Scientist: This site mixes exposed hydrophobic side chains with arginines and acidic groups, so a binder has to cover greasy surface without stranding charges. The target is holo-[acyl-carrier-protein] synthase from Thermoprotei, and the binder is a nanobody, numbered sequentially along its chain.

Target: MGGRLILGVGVDIESVSRLRNIRASVRERMINRILTDKEKAYCLGRVDPYPCIVARFCVKEAFVKALGIKDSWSIPFRDVEVLGRPPTLSARGKAKEILDKLGAKKIHISLSHTSDYAVAMVIIEG

Starting nanobody: QVQLQESGGGLVQPGGSLRLSCAASGDISRILFMGWYRQSPGKQRELVATIFRSPGLDHVYSVKGRFTISRENAKNAWYLQMNSLKPEDTGVYYCHALSMSGTESWGQGTQVTVSS

Predicted structure:
Amino acid sequence: MGGRLILGVGVDIESVSRLRNIRASVRERMINRILTDKEKAYCLGRVDPYPCIVARFCVKEAFVKALGIKDSWSIPFRDVEVLGRPPTLSARGKAKEILDKLGAKKIHISLSHTSDYAVAMVIIEG
Amino acid sequence: QVQLQESGGGLVQPGGSLRLSCAASGDISRILFMGWYRQSPGKQRELVATIFRSPGLDHVYSVKGRFTISRENAKNAWYLQMNSLKPEDTGVYYCHALSMSGTESWGQGTQVTVSS
């Protein structure tokens, strides 16, 4: 029996108001590249979808930071999915391969937002 | 802040090739799209090519298949390979980055001249 180990920690913060104010076509391209279809449907069902969307951006960035790998851009954003209440992170594809190689057993996430900012933290436990 | 530096522009004969380079420095972890715009004489700046930083269903834009964008993540750089150049490709070429926040960053521009 070994103790629990923190394999990595990541945090990210992002402006919600800036996402509201960029050109709509650019915003749609960003959302479609970053969110899964389920995440998009969930967030767009909310009265104000943008804090939900930006918080998921933050979780995915924090996750990549927590992995601590040299080529973090090799991981598709859509390999990571954040759903549920409370939200949990699931991984597939390249993201899952890296987690398996690291010996990750649990992934903890927390996120919060205002109308202006969203923040997320990811802890990878082995 | 992201800083962008272009290189590789110049004078070339019709049918020739050029390779433009863009080096990014500063807060590059926030870059989401990397790309190239151009401004021909008497025209508005237009998108030439863009690439999304992570793999997946990304869209690479090229001028009638003659231009190819590529990137080198280890060097924080991206490139525009311009083949079969024509006089109408003459203009100032700008490298461009769009951050996750929606902030745009631009290089100073490099002149490309295709003369007969």

Colleague: Every structure and binding effect here comes from a computer model, not from measurement. Initially, the binder's CDR1 reaches the target's D12, E14 and M30, CDR2 lies by R33, W73 and F77, and CDR3 meets R18, V26 and F57.

Scientist: What does mutating the binder's CDR3 with S101D+G102F do?

Colleague: It is expected to help, and becomes the best design so far. G102 only grazed the target's I22, whereas F102 nestles among S15, R18, L19, M30, V54 and F57. D101 forms a salt bridge with the target's R18, and the binder repositions. Burying the ring probably matters, though neither mutation is isolated.

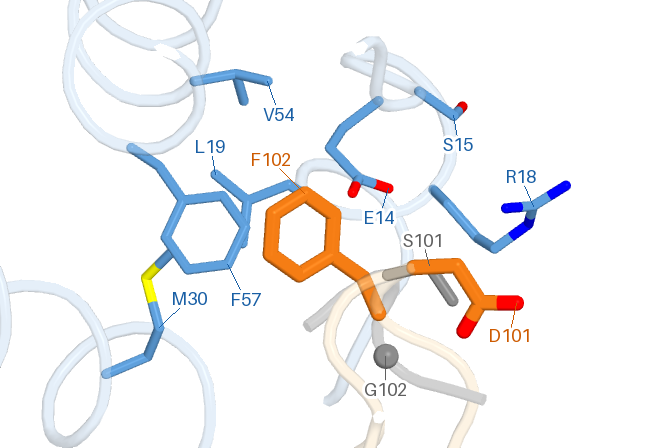
S101D+G102F near the target's R18, L19, M30 and F57, with old side chains gray, new ones orange and target residues blue. Only one of the repeated predictions is pictured each time, with dashes for its possible hydrogen bonds; the text counts only contacts that most of the models share.

Scientist: Building on that, what about F33L+R53S+S54T+E104W?

Colleague: Computed binding goes down sharply, so the variant is dropped. The binder's R53 loses its salt bridge to the target's E61 and its packing against W73 and F77. In CDR3, W104 cannot pair with the target's R23 as glutamate did. New hydrogen bonds from T54 to the target's R33 apparently fail to compensate.

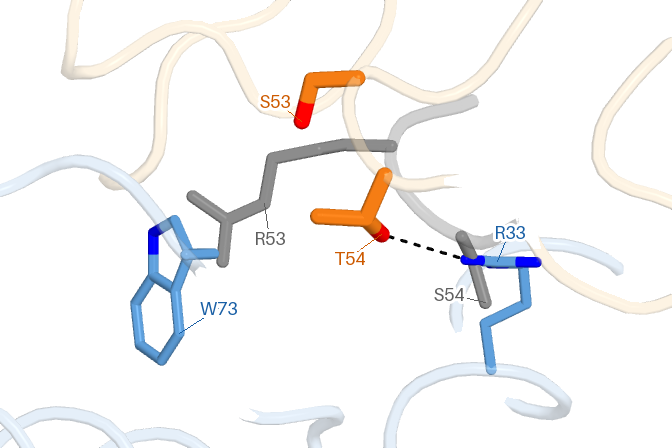
R53S+S54T beside the target's R33 and W73, with the old binder overlaid on the new pose.

Scientist: And F52Y+R53P in CDR2?

Colleague: That is more likely to bind, by the model, and both mutations stay. Y52 still leans on the target's R33, and its hydroxyl can now bond to R29. P53 touches the target's W73 and makes a backbone hydrogen bond to R33. The binder's R30 takes over pairing with the target's E61, which may make R53 dispensable.

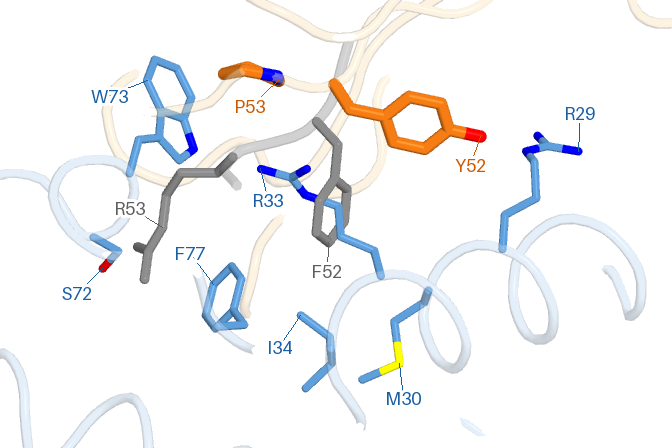
F52Y+R53P with the target's R29, R33, W73 and F77.

Scientist: How does F33D+L98N fare?

Colleague: It is expected to hurt, and is set aside. F33 in CDR1 covered the target's V26, R29 and M30, while aspartate only brushes R29 and R33. In CDR3, N98 keeps the target's M30 but lets go of I22 and V26. Polar groups seem poorly suited to this greasy patch.

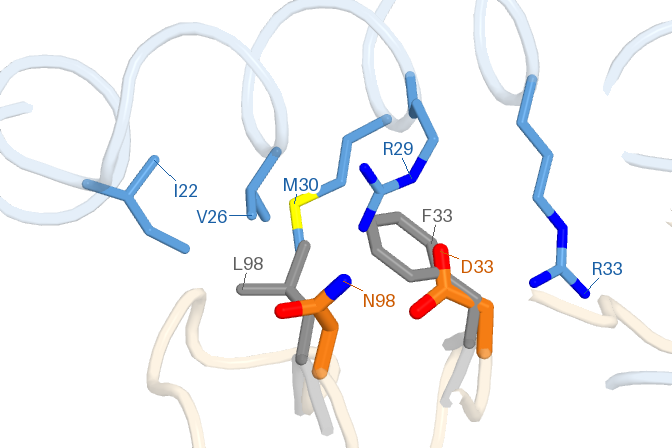
F33D+L98N facing the target's I22, V26, R29 and M30.

Scientist: What about S54G+D58E in CDR2?

Colleague: Computed binding is essentially unchanged, so neither is adopted. The longer E58 reaches the target's R33 for a salt bridge, but the binder's P53 loses its hydrogen bond there, perhaps cancelling the gain. Position 54 only skims the target either way.

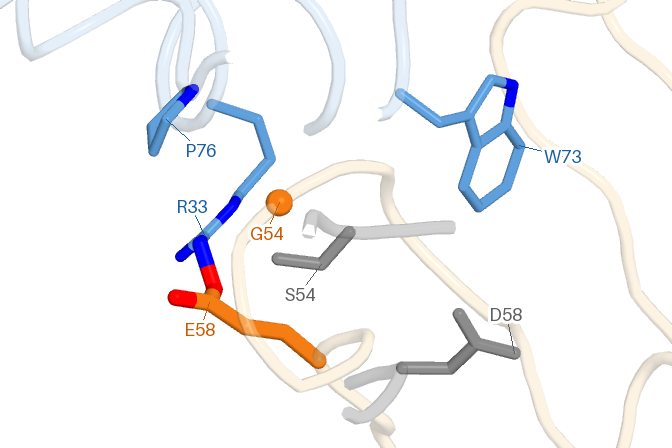
S54G+D58E near the target's R33, W73 and P76.

Scientist: What happens with Y52F+F102N?

Colleague: It is far less likely to bind, by the model, and is discarded. The binder cannot be placed reliably, so the new contacts are unknown. The mutations remove the hydroxyl that met the target's R29 and the ring buried among L19, M30, V54 and F57. Asparagine would fill that hydrophobic pocket poorly.

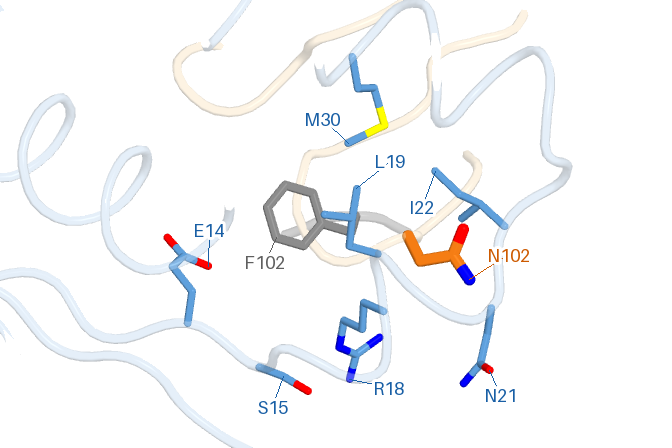
F102N with the target's R18, L19, I22 and M30.

Scientist: And R30T+Y52E+P53V+E104M?

Colleague: Computed binding drops steeply, and none is kept. No trustworthy arrangement emerges. Previously, R30 paired with the target's E61, Y52 and P53 held R33, and E104 bonded to the backbone of R23. With all these changed together, blame cannot be assigned.

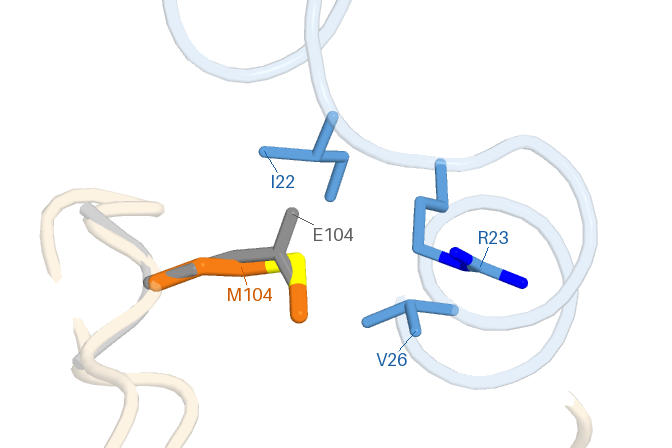
E104M beside the target's I22, R23 and V26.

Scientist: What does L32I+M34V+S54G+T103R do?

Colleague: Computed binding goes up, making this the best design so far. In CDR1, I32 keeps the target's F77 and trades M30 and I34 for F57, while V34 just grazes W73. G54 now bonds backbone to backbone with the target's W73, and the binder's D58 pairs with R33. R103 lies against the target's R18 despite their like charges. Glycine's flexibility may help, but S54G brought no gain alongside D58E, so context seems to matter.

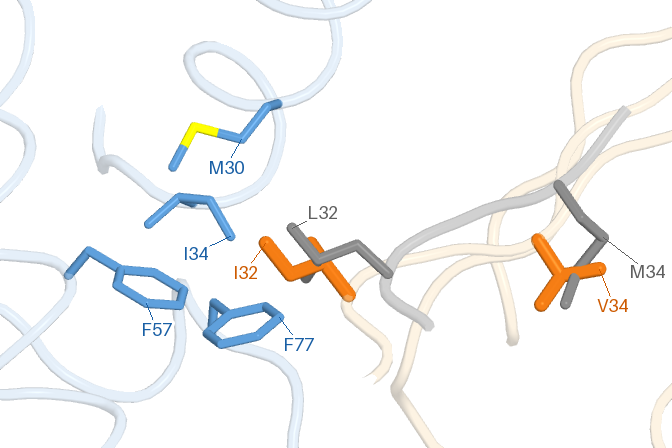
L32I+M34V with the target's M30, I34, F57 and F77.

Scientist: What about F33M+I51L+L98M?

Colleague: The predicted effect is neutral, and the best design so far stands. Both methionines still cover the target's M30, though they lose V26, and L51 meets W73 as isoleucine did. These positions appear to tolerate some exchange among hydrophobic side chains.

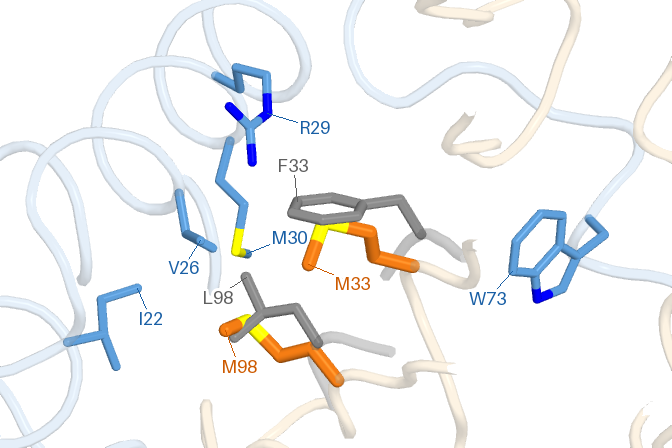
F33M+L98M near the target's I22, V26 and M30.

Scientist: How about L57F+H96L+F102Y?

Colleague: It is expected to hurt badly, and is dropped. The model finds no dependable placement. L57 had little contact to lose, but H96 donated or accepted a hydrogen bond at the target's R23, which leucine cannot do. Y102 might also force a hydroxyl into the hydrophobic pocket, although that remains an inference.

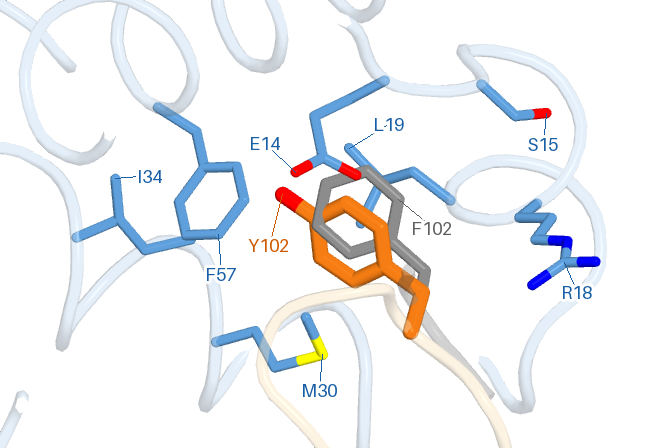
F102Y among the target's E14, R18, L19, M30 and F57.

Scientist: And L57T+L98V+D101S?

Colleague: This variant is more likely to bind, by the model, and is carried forward. T57 sits clear of the target, and the smaller V98 still covers its V26 and M30. S101 retains the backbone hydrogen bond to the target's R18, so an acid seems unnecessary there. The binder's F33 extends onto the target's R33 and I34, and Y52 now bonds to R33, suggesting a snugger fit.

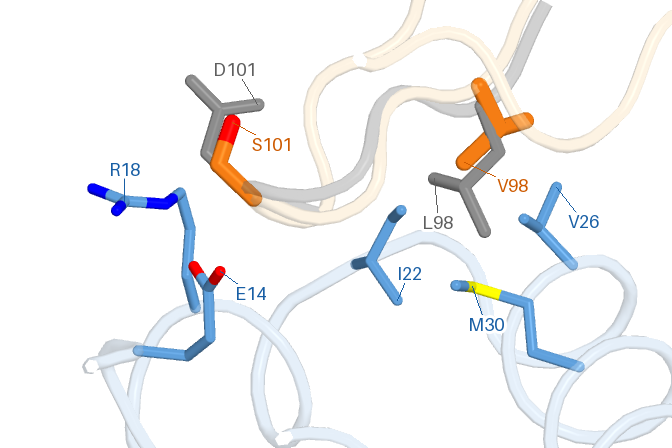
L98V+D101S with the target's R18, I22, V26 and M30.

Scientist: What comes of F33L+G54V?

Colleague: Computed binding falls a long way, so both are rejected. Phenylalanine spanned the target's R29, M30, R33 and I34, but leucine reaches only R29. V54 loses the backbone bond to the target's W73, and the neighboring P53 comes away from W73 and F77. A branched side chain may distort this stretch of CDR2.

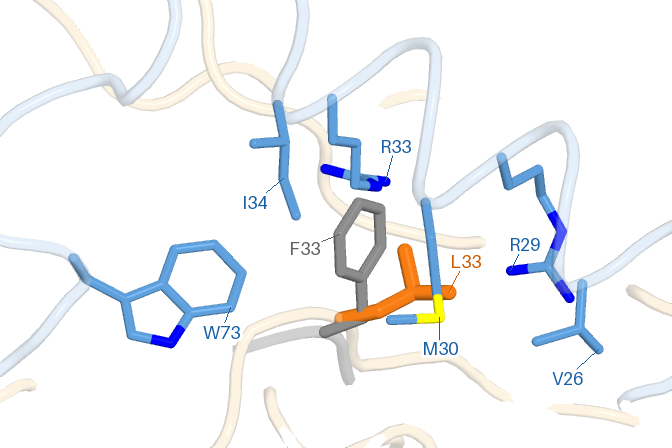
F33L facing the target's R29, M30, R33 and I34.

Scientist: What about T50A+P53N+D58A+R103K?

Colleague: It is much less likely to bind, by the model, and is not kept. N53 adds hydrogen bonds to the target's backbone at S72, I75 and F77, K103 behaves like arginine, and T50 had little contact to lose. But A58 cannot pair with the target's R33, and the binder's F33 and Y52 lose contacts there too. Loosening that cluster plausibly outweighs the new bonds.

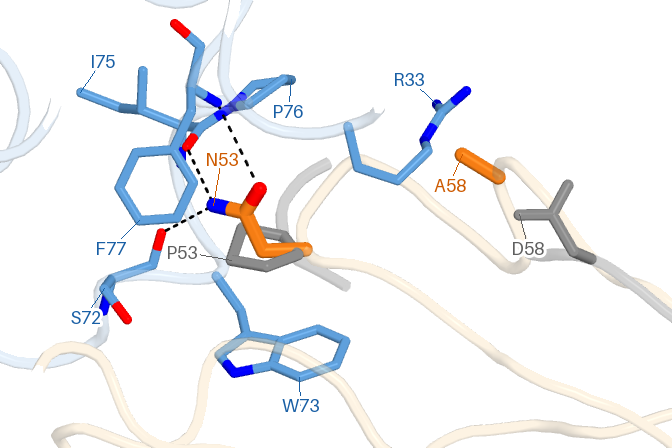
P53N+D58A near the target's R33, S72, I75 and F77.

Scientist: And G54K+S101P?

Colleague: These are expected to hurt considerably, so the best design so far is unchanged. K54 gives up the backbone bond to the target's W73. P101 still touches the target's R18 but loses the hydrogen bond, consistent with proline having no backbone NH.

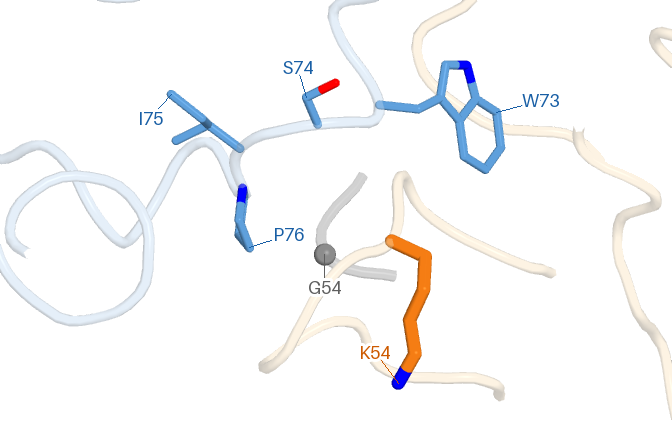
G54K beside the target's W73, S74, I75 and P76.

Scientist: How does I31L+F33G+P53V+D58E fare?

Colleague: Computed binding goes down markedly, and the variant is discarded. The binder settles differently. G33 leaves the patch around the target's M30 without its ring, L31 loses a backbone bond to W73, and E58 misses R33. V53 gains a backbone bond to the target's R33 but no longer rests on W73 and F77.

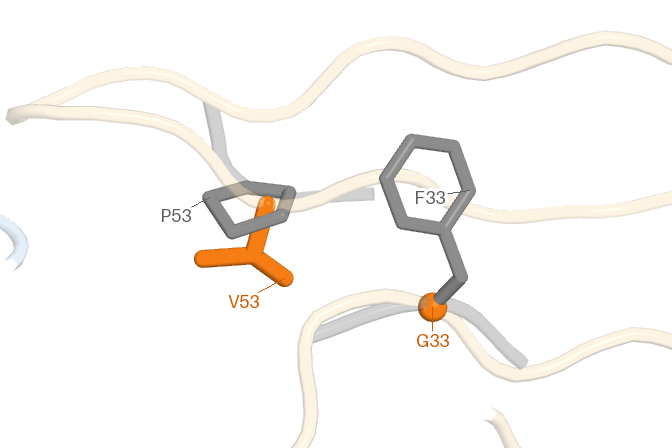
F33G+P53V, with the old binder overlaid on the new pose and no target residue near enough to draw.

Scientist: What about G54S+D58N+R103A?

Colleague: The model makes it far less likely to bind, so it is dropped. S54 loses the backbone bond to the target's W73, neutral N58 loses the salt bridge to R33, and A103 scarcely reaches R18. Removing the like-charge pairing does not rescue it. Earlier designs tolerated S54, so glycine's value may depend on its neighbors.

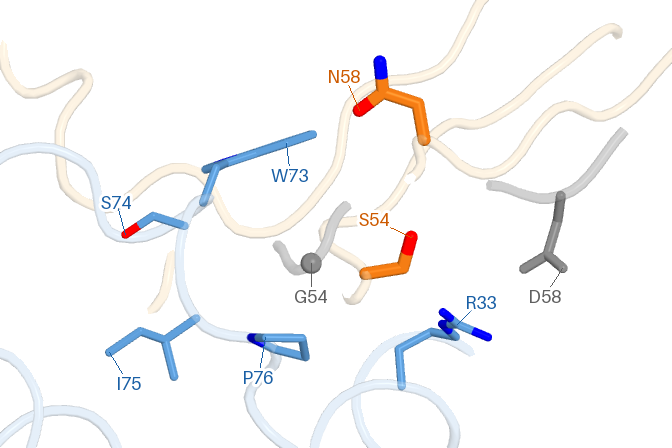
G54S+D58N with the target's R33, W73 and P76.

Scientist: And R30K+Y52F+V98G?

Colleague: That is expected to hurt greatly, and is not adopted. R30 bridged the target's D12, E14 and E61. Lysine loses those partners yet stays near the target's positive K65, so arginine's broad guanidinium may matter beyond its charge. F52 cannot hydrogen-bond to the target's R33, and G98 largely uncovers V26 and M30.

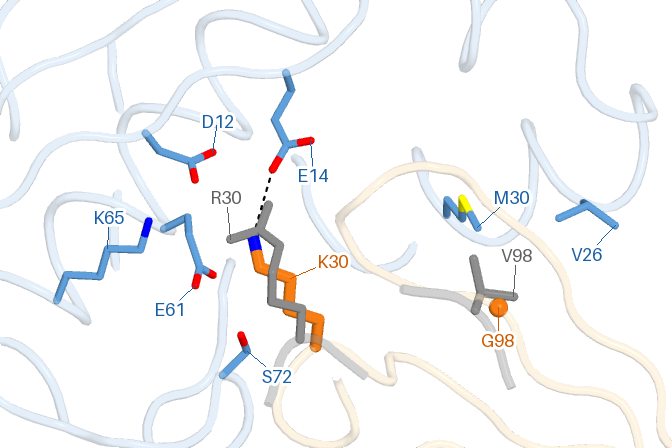
R30K+V98G with the target's D12, E14, V26, M30, E61 and K65.

Scientist: Which design comes out best overall?

Colleague: The one carrying L32I+M34V+F52Y+R53P+S54G+L57T+L98V+G102F+T103R, with position 101 back at serine. It is far more likely to bind than the start, by the model, and its predicted interface is confident.

Final nanobody: QVQLQESGGGLVQPGGSLRLSCAASGDISRIIFVGWYRQSPGKQRELVATIYPGPGTDHVYSVKGRFTISRENAKNAWYLQMNSLKPEDTGVYYCHAVSMSFRESWGQGTQVTVSS

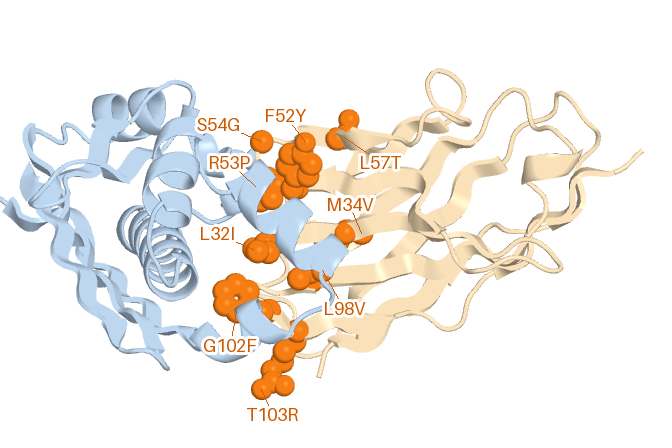
The final complex, with the target pale blue, the binder pale orange and side chains that differ from the start as orange spheres.

Scientist: So what does this target want from a binder?

Colleague: The predictions favor hydrophobic anchors edged with polar partners, although every variant combines mutations, so individual roles are inferred. They favor phenylalanine at binder position 102, in the pocket formed by the target's L19, M30, V54 and F57. Positions 33 and 98 suit nonpolar side chains over the target's V26 and M30 helix, with phenylalanine and valine in the best design.

Around these, they favor the binder's R30 at the target's acidic D12, E14 and E61, Y52 and D58 at its R33, and H96 and E104 at its R23. The binder's P53 and G54 suit the surface at the target's W73 and F77, and position 101 should keep its backbone bond to R18.

The predictions argue against polar groups at binder position 102, a charged or tiny residue at 33, bulk at 54, proline at 101, and stripping away the partners of the target's charged residues.